# Mutating a minibinder against bacterial D-aminoacyl-tRNA deacylase

The binder covered an exposed β-strand near the C-terminus of bacterial D-aminoacyl-tRNA deacylase, along with a neighboring helical stretch and nearby hydrophobic side chains. All structures and outcomes here were computed, and none was checked at the bench.

Target sequence: MIALIQRVEKSWVKVNGEQIAAIGRGYNILLGVMEGDTYEDVTKLVRKVLALRIFPNEEGKMDRNIVQVVGEVLVVSQFTLAGRIKKGNRPDFTGAMEPKGAKTLYELFIEVLSRELTVASGEFGAMMEVGIVNDGPVTIIADSKTL

Starting binder, 65 residues: SNRRYEQIVYQDEDGNLVIERTDGERTVTIILTTDGDVLIYDEDGELIERADDRELIFILANLFS

Predicted complex (target, then binder):
């Protein structure tokens, strides 16, 4: 399971020109559910998201996690991202999970993460416009298969 | 540099991932094609870089830096 994590000042999702979700300071997460992913991949990525120390302390050093700064998370399912990152050094056309299984794990990721943080989400399978105001920038890719 | 920027991310009709990124002075368009290419265009529509998905995280982290 792939998470593209971007530190933001704010982020939002629009569908058909209407804003359906928004957050302030925290993370935008583009989530790619890969073929062969399970609930264990969800758990590993959630732990990584909570543990990342990429917010500055009083000295300007990256020392705080998202819980400590009372950050919010916007989770967006991105099927295209999952297919692309899976490819690596050779073609792999079966990287992304089929939509029904992907939706189940996407919803589980949101549910588990919501136990610790305020989480907003896009609409799975919709044509979405995602707005991102980067903070930093700080961009992290997390792969559950290498954690 | 520690630069604030904005992005709009959407999927086009062909299934490509489109990222429009601006720092308020410059705007670029990053297209992640379904074929695995990463194409970067300037405001005038000129192709300024072509890469593959292995370079994506580096491009996202360093564009405008």
């Amino acid at each position: 399971m792939i998470a593209l994590i971007q530190r933001v000042e704010k982020s939002w999702v629009k569908v058909n020109g209407e804003q359906i979700a928004a957050i302030g300071r925290g993370y935008n997460i583009l989530l790619g559910v890969m073929e062969g992913d399970t609930y264990e991949d969800v758990t590993k990525l959630v732990r990584k998201v909570l543990a990342l120390r990429i917010f500055p302390n009083e000295e300007g050093k990256m020392d705080r996690n998202i819980v400590q700064v009372v950050g919010e998370v916007l989770v967006v399912s991105q099927f295209t991202l999952a297919g692309r990152i899976k490819k690596g050094n050779r073609p792999d056309f079966t990287g992304a999970m089929e939509p029904k299984g992907a939706k189940t794990l996407y919803e589980l990721f949101i549910e588990v993460l919501s136990r610790e943080l305020t989480v907003a989400s896009g609409e799975f399978g919709a044509m979405m416009e995602v707005g991102i105001v980067n903070d930093g920038p700080v961009t992290i890719i997390a792969d559950s298969k290498t954690l | 540099s520690n630069r604030r920027y904005e992005q709009i991310v959407y999927q086009d009709e062909d299934g490509n991932l489109v990222i429009e990124r601006t720092d308020g002075e410059r705007t670029v368009t990053i297209i992640l094609t379904t074929d695995g290419d990463v194409l970067i265009y300037d405001e005038d529509g000129e192709l300024i870089e072509r890469a593959d998905d292995r370079e994506l995280i580096f491009i996202l982290a360093n564009l405008f830096s």

The binder's first strand paired with the target's backbone at Val130, Ile132 and Asn134. Its later strands met target Thr80, Arg84 and Lys87, while its helix lay against target Leu4, Arg84 and Ile141. Each round mutated the parent sequence, meaning the best binder up to that point.

## Round 1: Leu32→Arg

Leu32, on the binder's third strand, rested against target Arg84. With arginine there, the design probably ranked worse, and the mutation was dropped.

Arg32 contacted target Thr80 and hydrogen-bonded to its backbone, but the binder shifted. Binder Tyr5 replaced Gln7 as the partner of target Gln6, and binder Phe58 reached target Ile141, while the N-terminal loop lost contacts with target Glu9 and Gly136. Positive charge near target Arg84 may have prompted the rearrangement.

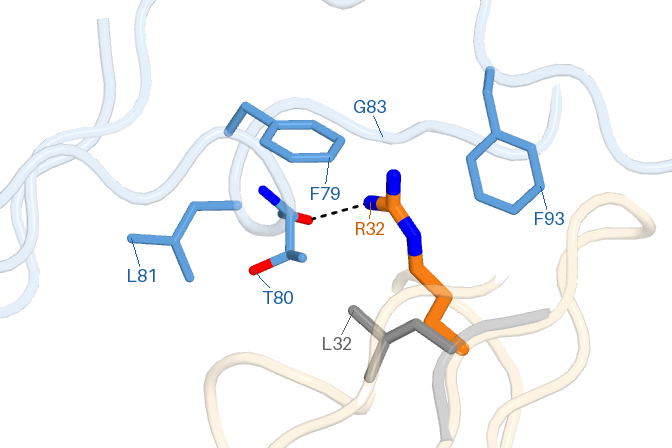
Leu32→Arg with the old binder overlaid on the new pose, showing the old side chain in gray, the new in orange, and target residues including Thr80 and Leu81 in blue. Each close-up shows one of several predicted models, with close polar atoms joined by dashes; a bond that most other predictions lack is treated as absent in the text.

## Round 2: Glu6→Arg

Glu6, in the binder's first strand, leaned on target Val133. Reversing its charge made a far poorer predicted binder, so glutamate stayed.

No reliable binding pose emerged. The charge may have mattered, although the contact with valine did not explain so large a drop.

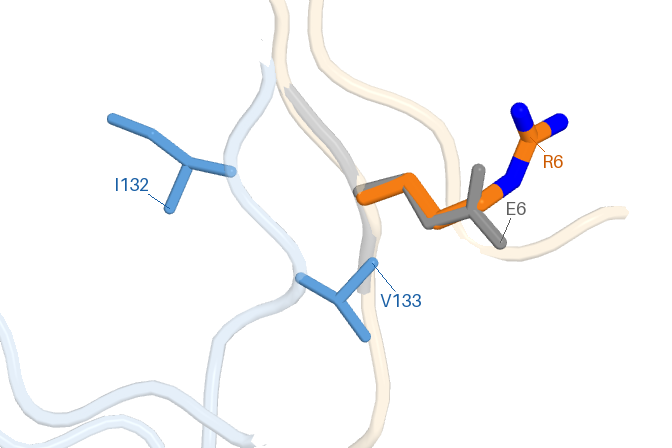
Glu6→Arg superimposed on the parent's pose, near target Ile132 and Val133.

## Round 3: Leu60→Gly

Leu60, in the binder's helix, sat against target Leu4. Computed binding went down with glycine, and the parent sequence was kept.

The variant could not be placed with confidence. Glycine removes the hydrophobic side chain and makes a helix more flexible, and either effect could have been responsible.

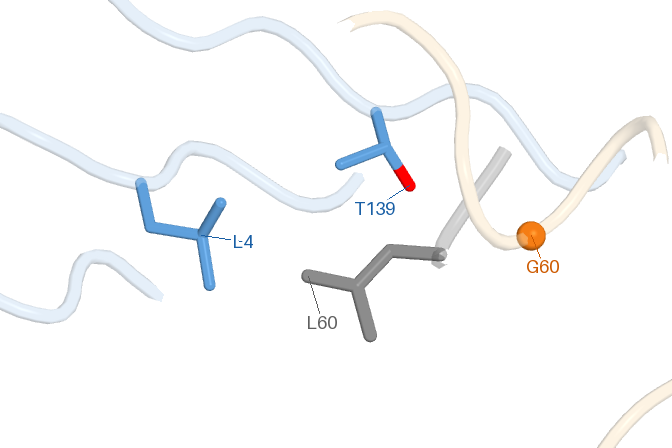
Leu60→Gly beside target Leu4 and Thr139.

## Round 4: Arg4→Met, Tyr5→Asn, Leu17→Val, Ile57→Met

Binder Arg4 formed a salt bridge with target Glu9, and Tyr5 paired with the backbone of target Asn134 while covering that residue and Pro137. Binder Leu17 touched target Gln78, and Ile57 met target Ile141. The combination ranked far worse and was discarded.

There was no dependable pose to inspect. Losing the tyrosine ring was a plausible cause, since asparagine offers much less packing surface, but no mutation was isolated.

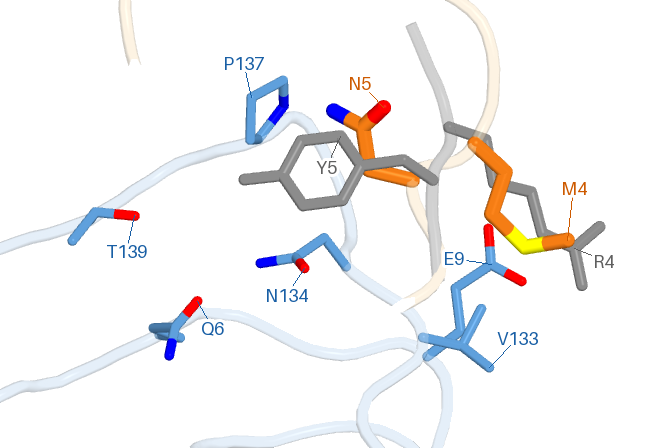
Tyr5→Asn and Arg4→Met overlaid on the parent's pose, with target Glu9, Asn134 and Pro137.

## Round 5: Arg3→Ala, Glu6→Asp, Ile8→Pro, Val9→Ile

Binder Arg3 and Val9 made backbone hydrogen bonds to target Gly136 and Val130, respectively. Between them, Glu6 contacted target Val133 and Ile8 contacted target Glu129. This variant underperformed badly in silico and went no further.

Its position on the target was uncertain. Proline was the natural suspect, because it lacks a backbone NH and distorts β-strands, though the other mutations could have contributed.

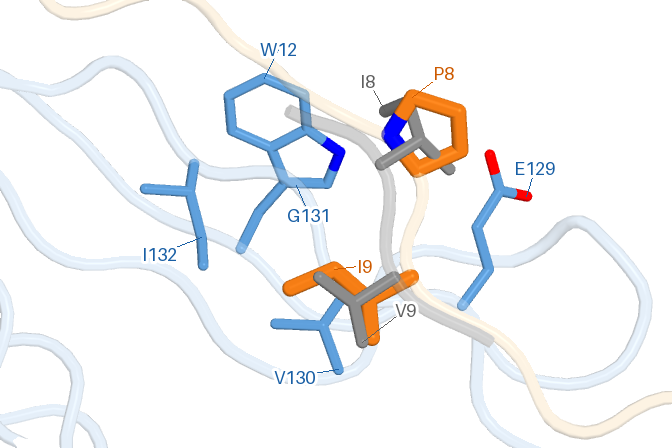
Val9→Ile and Ile8→Pro mapped onto the parent's pose, alongside target Glu129, Val130 and Ile132.

## Round 6: Leu32→Asp

This round put a negative charge in place of the binder leucine lying against target Arg84. The design was expected to be a much weaker binder, and Leu32 was retained.

No convincing complex formed in the model, despite the apparent opportunity for a salt bridge. Together with round 1, this suggested that the position preferred nonpolar packing to either charge. An arginine's long aliphatic stem can serve as a hydrophobic surface.

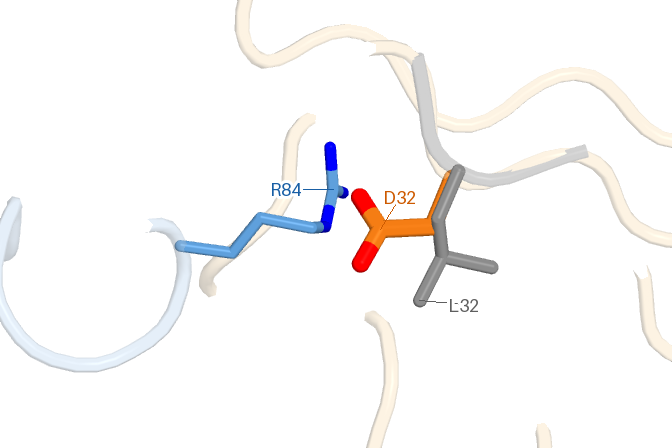
Leu32→Asp superimposed on the parent's pose, next to target Arg84.

## Round 7: Tyr5→Ser, Ile8→Arg, Asp37→Glu, Leu60→Asp

Binder Tyr5 covered target Asn134 and Pro137, Ile8 touched target Glu129, and Leu60 met target Leu4. Asp37, on the binder's fourth strand, had a hydrogen bond with target Arg84 involving backbone atoms. Computed binding fell steeply, leaving the parent sequence in place.

Again the pose was unresolved. Stripping away the aromatic ring and putting charges in place of hydrophobic residues probably cost packing, but their individual effects could not be separated.

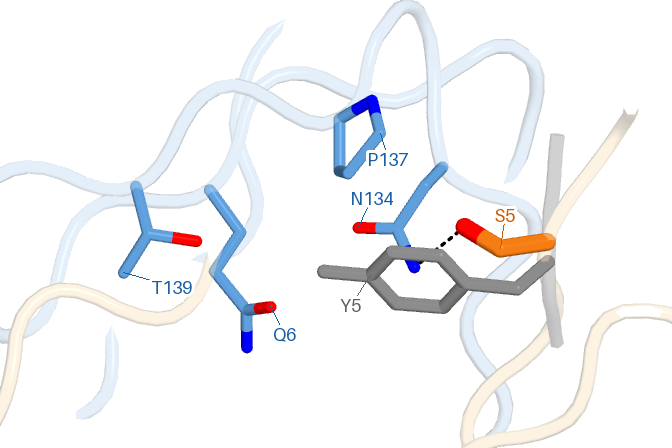
Tyr5→Ser near target Gln6, Asn134 and Pro137.

## Round 8: Ile57→Arg

Ile57 projected from the binder's helix onto target Ile141. The arginine variant ranked about the same and was not adopted.

Arg57 still lay against Ile141, presumably using its aliphatic stem while leaving the charged tip exposed. Elsewhere, binder Leu32 picked up target Thr80, and binder Asp37 lost its hydrogen bond to target Arg84.

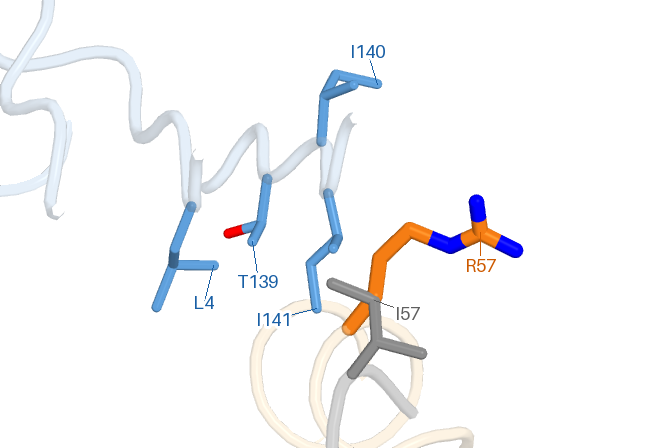
Ile57→Arg with target Leu4, Thr139 and Ile141.

## Round 9: Arg4→Ala

Arg4, in the binder's N-terminal loop, rested on target Glu9 and formed a salt bridge with it. Alanine gave a better predicted binder, which became the parent sequence.

Ala4 only grazed target Asn134 and Gly136, so new contacts did not explain the gain. The salt bridge was apparently dispensable, as exposed ion pairs often are when water competes for both charges.

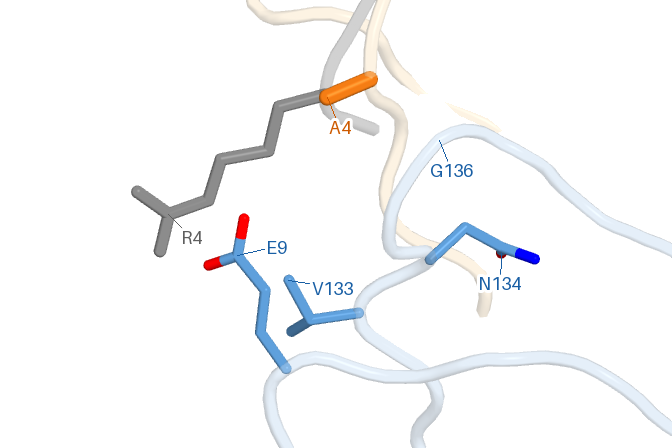
Arg4→Ala near target Glu9, Asn134 and Gly136.

## Round 10: Val9→Ile

Val9, in the binder's first strand, shared a backbone hydrogen bond with target Val130. With isoleucine, computed binding went up, and the mutation was carried forward.

The backbone bond persisted, and no new contact appeared. Isoleucine keeps valine's strand-friendly β-branching, and its extra carbon may have filled space near target Leu30 and Ile132. Its success alone made it an unlikely culprit in round 5.

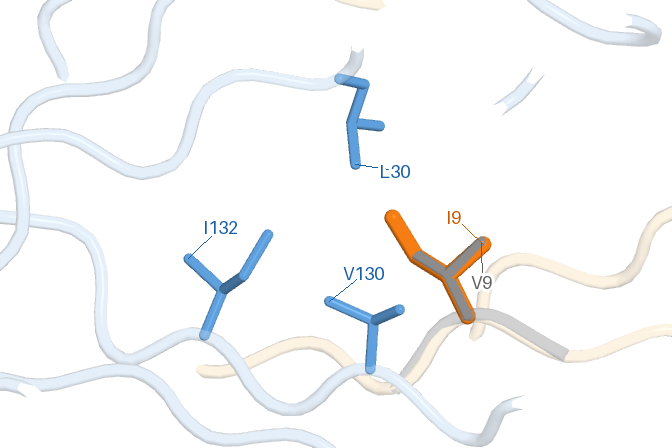
Val9→Ile among target Leu30, Val130 and Ile132.

## Round 11: Leu17→Val, Glu49→Lys, Ile57→Val, Phe58→His

In the parent sequence, second-strand Leu17 contacted target Gln78 and Leu81, and helical Ile57 contacted target Ile85 and Ile141. Binder Glu49, on the fifth strand, and Phe58, in the helix, had no consistent target partners. The combination outperformed the parent sequence in silico and replaced it.

Val17 now sat against target Thr80, Val57 kept only Ile141, and Lys49 and His58 still made no lasting contact. Binder Gln11 left target Met127 and regained a hydrogen bond to Thr80 that the starting design had made. The smaller side chains may have let the binder seat better, but no mutation could be credited alone.

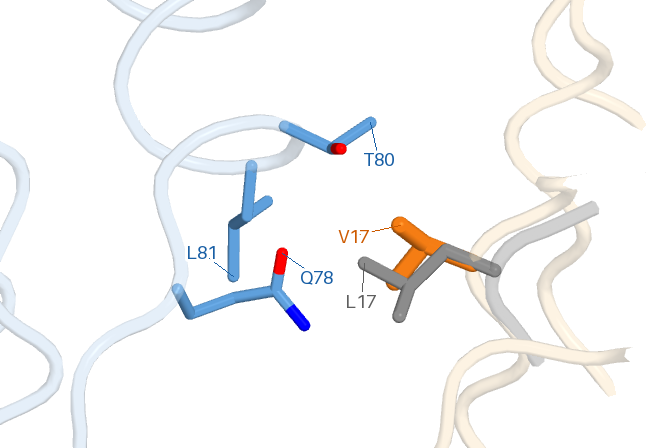
Leu17→Val beside target Gln78, Thr80 and Leu81.

## Round 12: Gln7→Leu, Ile9→Val, Thr29→Ile, Thr33→Ser

Binder Gln7 hydrogen-bonded to target Gln6 and Asn134, and both touched and paired with target Ile132. Binder Ile9 paired with target Val130. On the binder's third strand, Thr29 had no regular partner, while Thr33 made a backbone-mediated bond with target Arg84. The variant ranked far worse and was set aside.

Leu7 kept the Ile132 contacts but could not make glutamine's side-chain hydrogen bonds. Val9 and Ser33 preserved their bonds, and Ile29 stayed out of the interface. Binder Phe64 reached target Leu4 and Thr139, while Val57 lost target Ile141. Leaving polar partners unsatisfied probably hurt, as may undoing round 10.

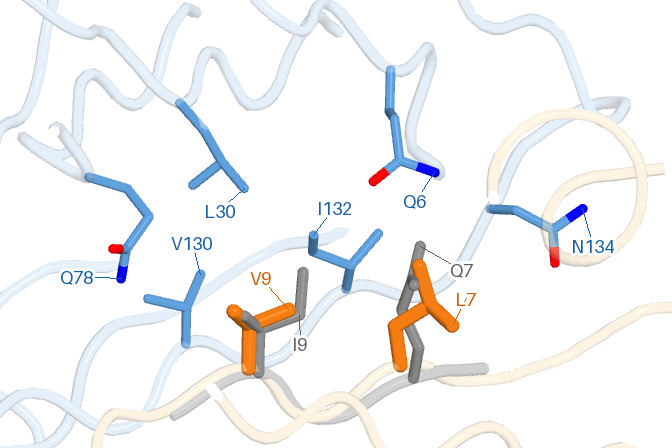
Gln7→Leu and Ile9→Val with target Gln6, Val130, Ile132 and Asn134.

## Round 13: Ala4→Arg

Binder Ala4 made only glancing contact with target Asn134 and Gly136. Restoring arginine left computed binding essentially unchanged, so alanine remained.

This time Arg4 lay against target Val133, near the like-charged Lys10, with no salt bridge to Glu9. Packing may have offset repulsion. Alanine's earlier advantage seemed to depend on the surrounding sequence.

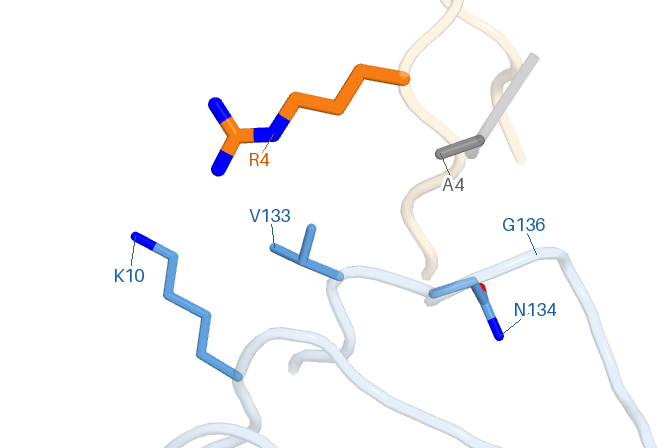
Ala4→Arg near target Lys10 and Val133.

## Round 14: Ala4→Asn, Glu6→Ser, Ile8→Thr, Gln11→Ile

Binder Ala4 brushed target Asn134 and Gly136, Glu6 and Ile8 contacted target Val133 and Glu129, and Gln11 hydrogen-bonded to target Thr80. The result was a much poorer predicted binder and was not kept.

No trustworthy pose was found. Isoleucine lacks glutamine's hydrogen-bonding amide, and serine and threonine offer less packing surface than the residues they replaced, so several small losses may have added up.

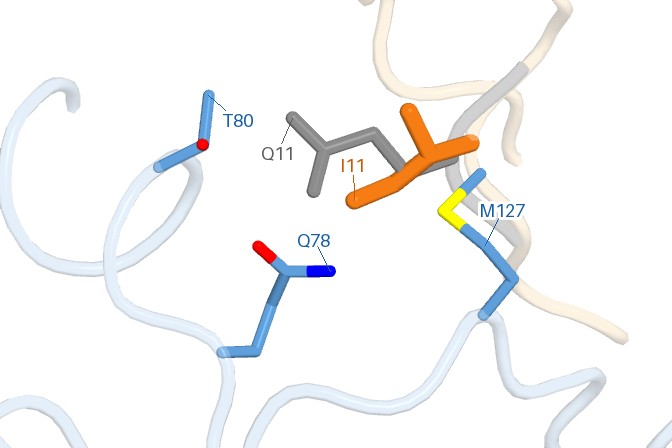
Gln11→Ile overlaid on the parent's pose, with target Gln78, Thr80 and Met127.

## Round 15: Glu55→Asp

Glu55, in the binder's helix, had no persistent contact with the target. Aspartate performed comparably in silico, and the parent sequence stood.

Asp55 likewise stayed clear of the target. Keeping the charge at a position outside the interface probably left little to change.

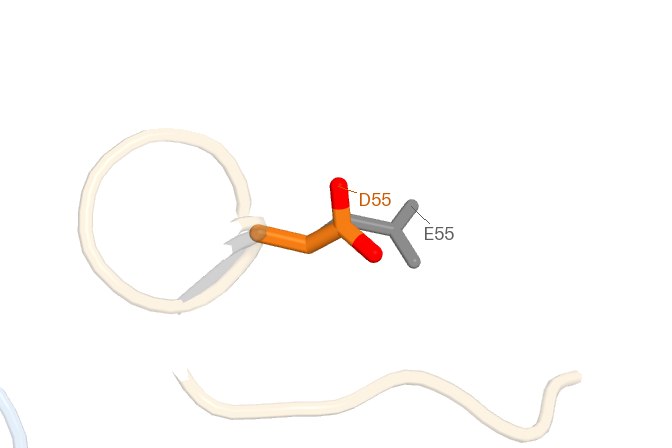
Glu55→Asp, with no target residue close enough to show.

## Round 16: Leu56→Phe

Leu56, in the binder's helix, nestled against target Arg84 and Ile85. Phenylalanine was expected to make a far weaker binder, so leucine stayed.

Phe56 contacted target Leu81 instead. Binder Val57 moved from target Ile141 to Ile85 and Gly88, binder Asp53 gained a salt bridge with target Lys87, and binder Gln11 lost its bond to target Thr80. The rigid ring probably did not fit leucine's space and displaced the helix.

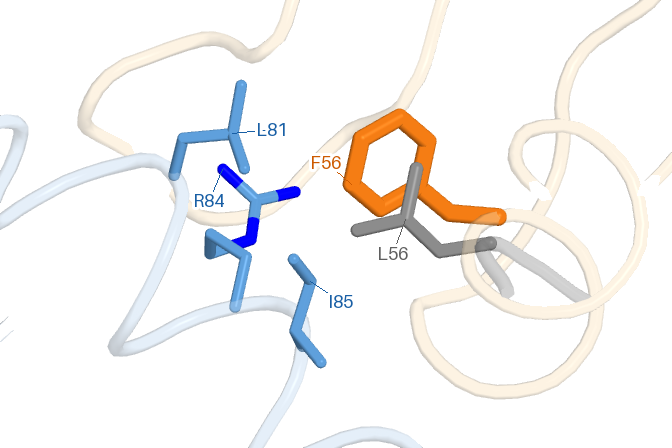
Leu56→Phe among target Leu81, Arg84 and Ile85.

## The final design and what the target wanted

The best design came from round 11 and carried Arg4→Ala, Val9→Ile, Leu17→Val, Glu49→Lys, Ile57→Val and Phe58→His. It ranked far better than the start, with a confidently predicted interface.

Final binder: SNRAYEQIIYQDEDGNVVIERTDGERTVTIILTTDGDVLIYDEDGELIKRADDRELVHILANLFS

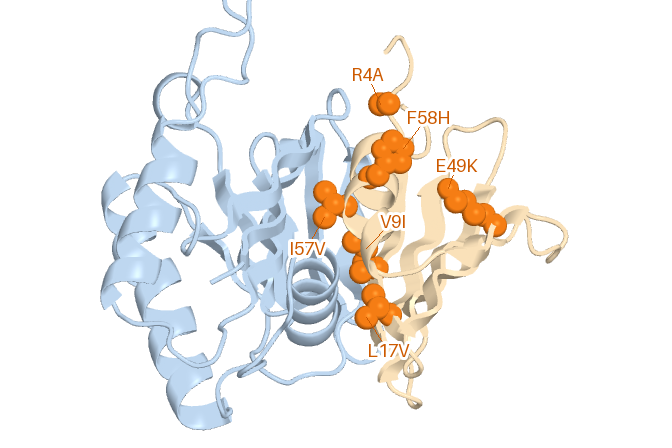
The final complex, with the target in pale blue, the binder in pale orange and the mutated side chains as orange spheres.

The predictions favored an intact binder strand paired with target Val130, Ile132 and Asn134. Its preferred side chains were Glu6 against target Val133 and Ile9 opposite target Val130. Variants changed in combination also pointed, less firmly, to keeping aromatic Tyr5 over target Pro137, Ile8 against target Glu129, and the amides of Gln7 and Gln11, the former bonding to target Gln6 and Asn134 and the latter to Thr80.

Around target Arg84 and Ile85, the models favored leucines at binder positions 32, 56 and 60. Backbone-mediated bonds from binder Thr33, Gly36 and Asp37, plus a salt bridge from Asp53, also held Arg84. Small, nonpolar Val17 fitted against target Thr80, while binder positions 4 and 57 were more forgiving.

The predictions argued against charge at binder position 32, arginine at 6, glycine at 60, a bulky ring at 56 and, probably, proline in the pairing strand. Preserving backbone pairing and snug aliphatic packing appeared more useful than adding charges to chase salt bridges.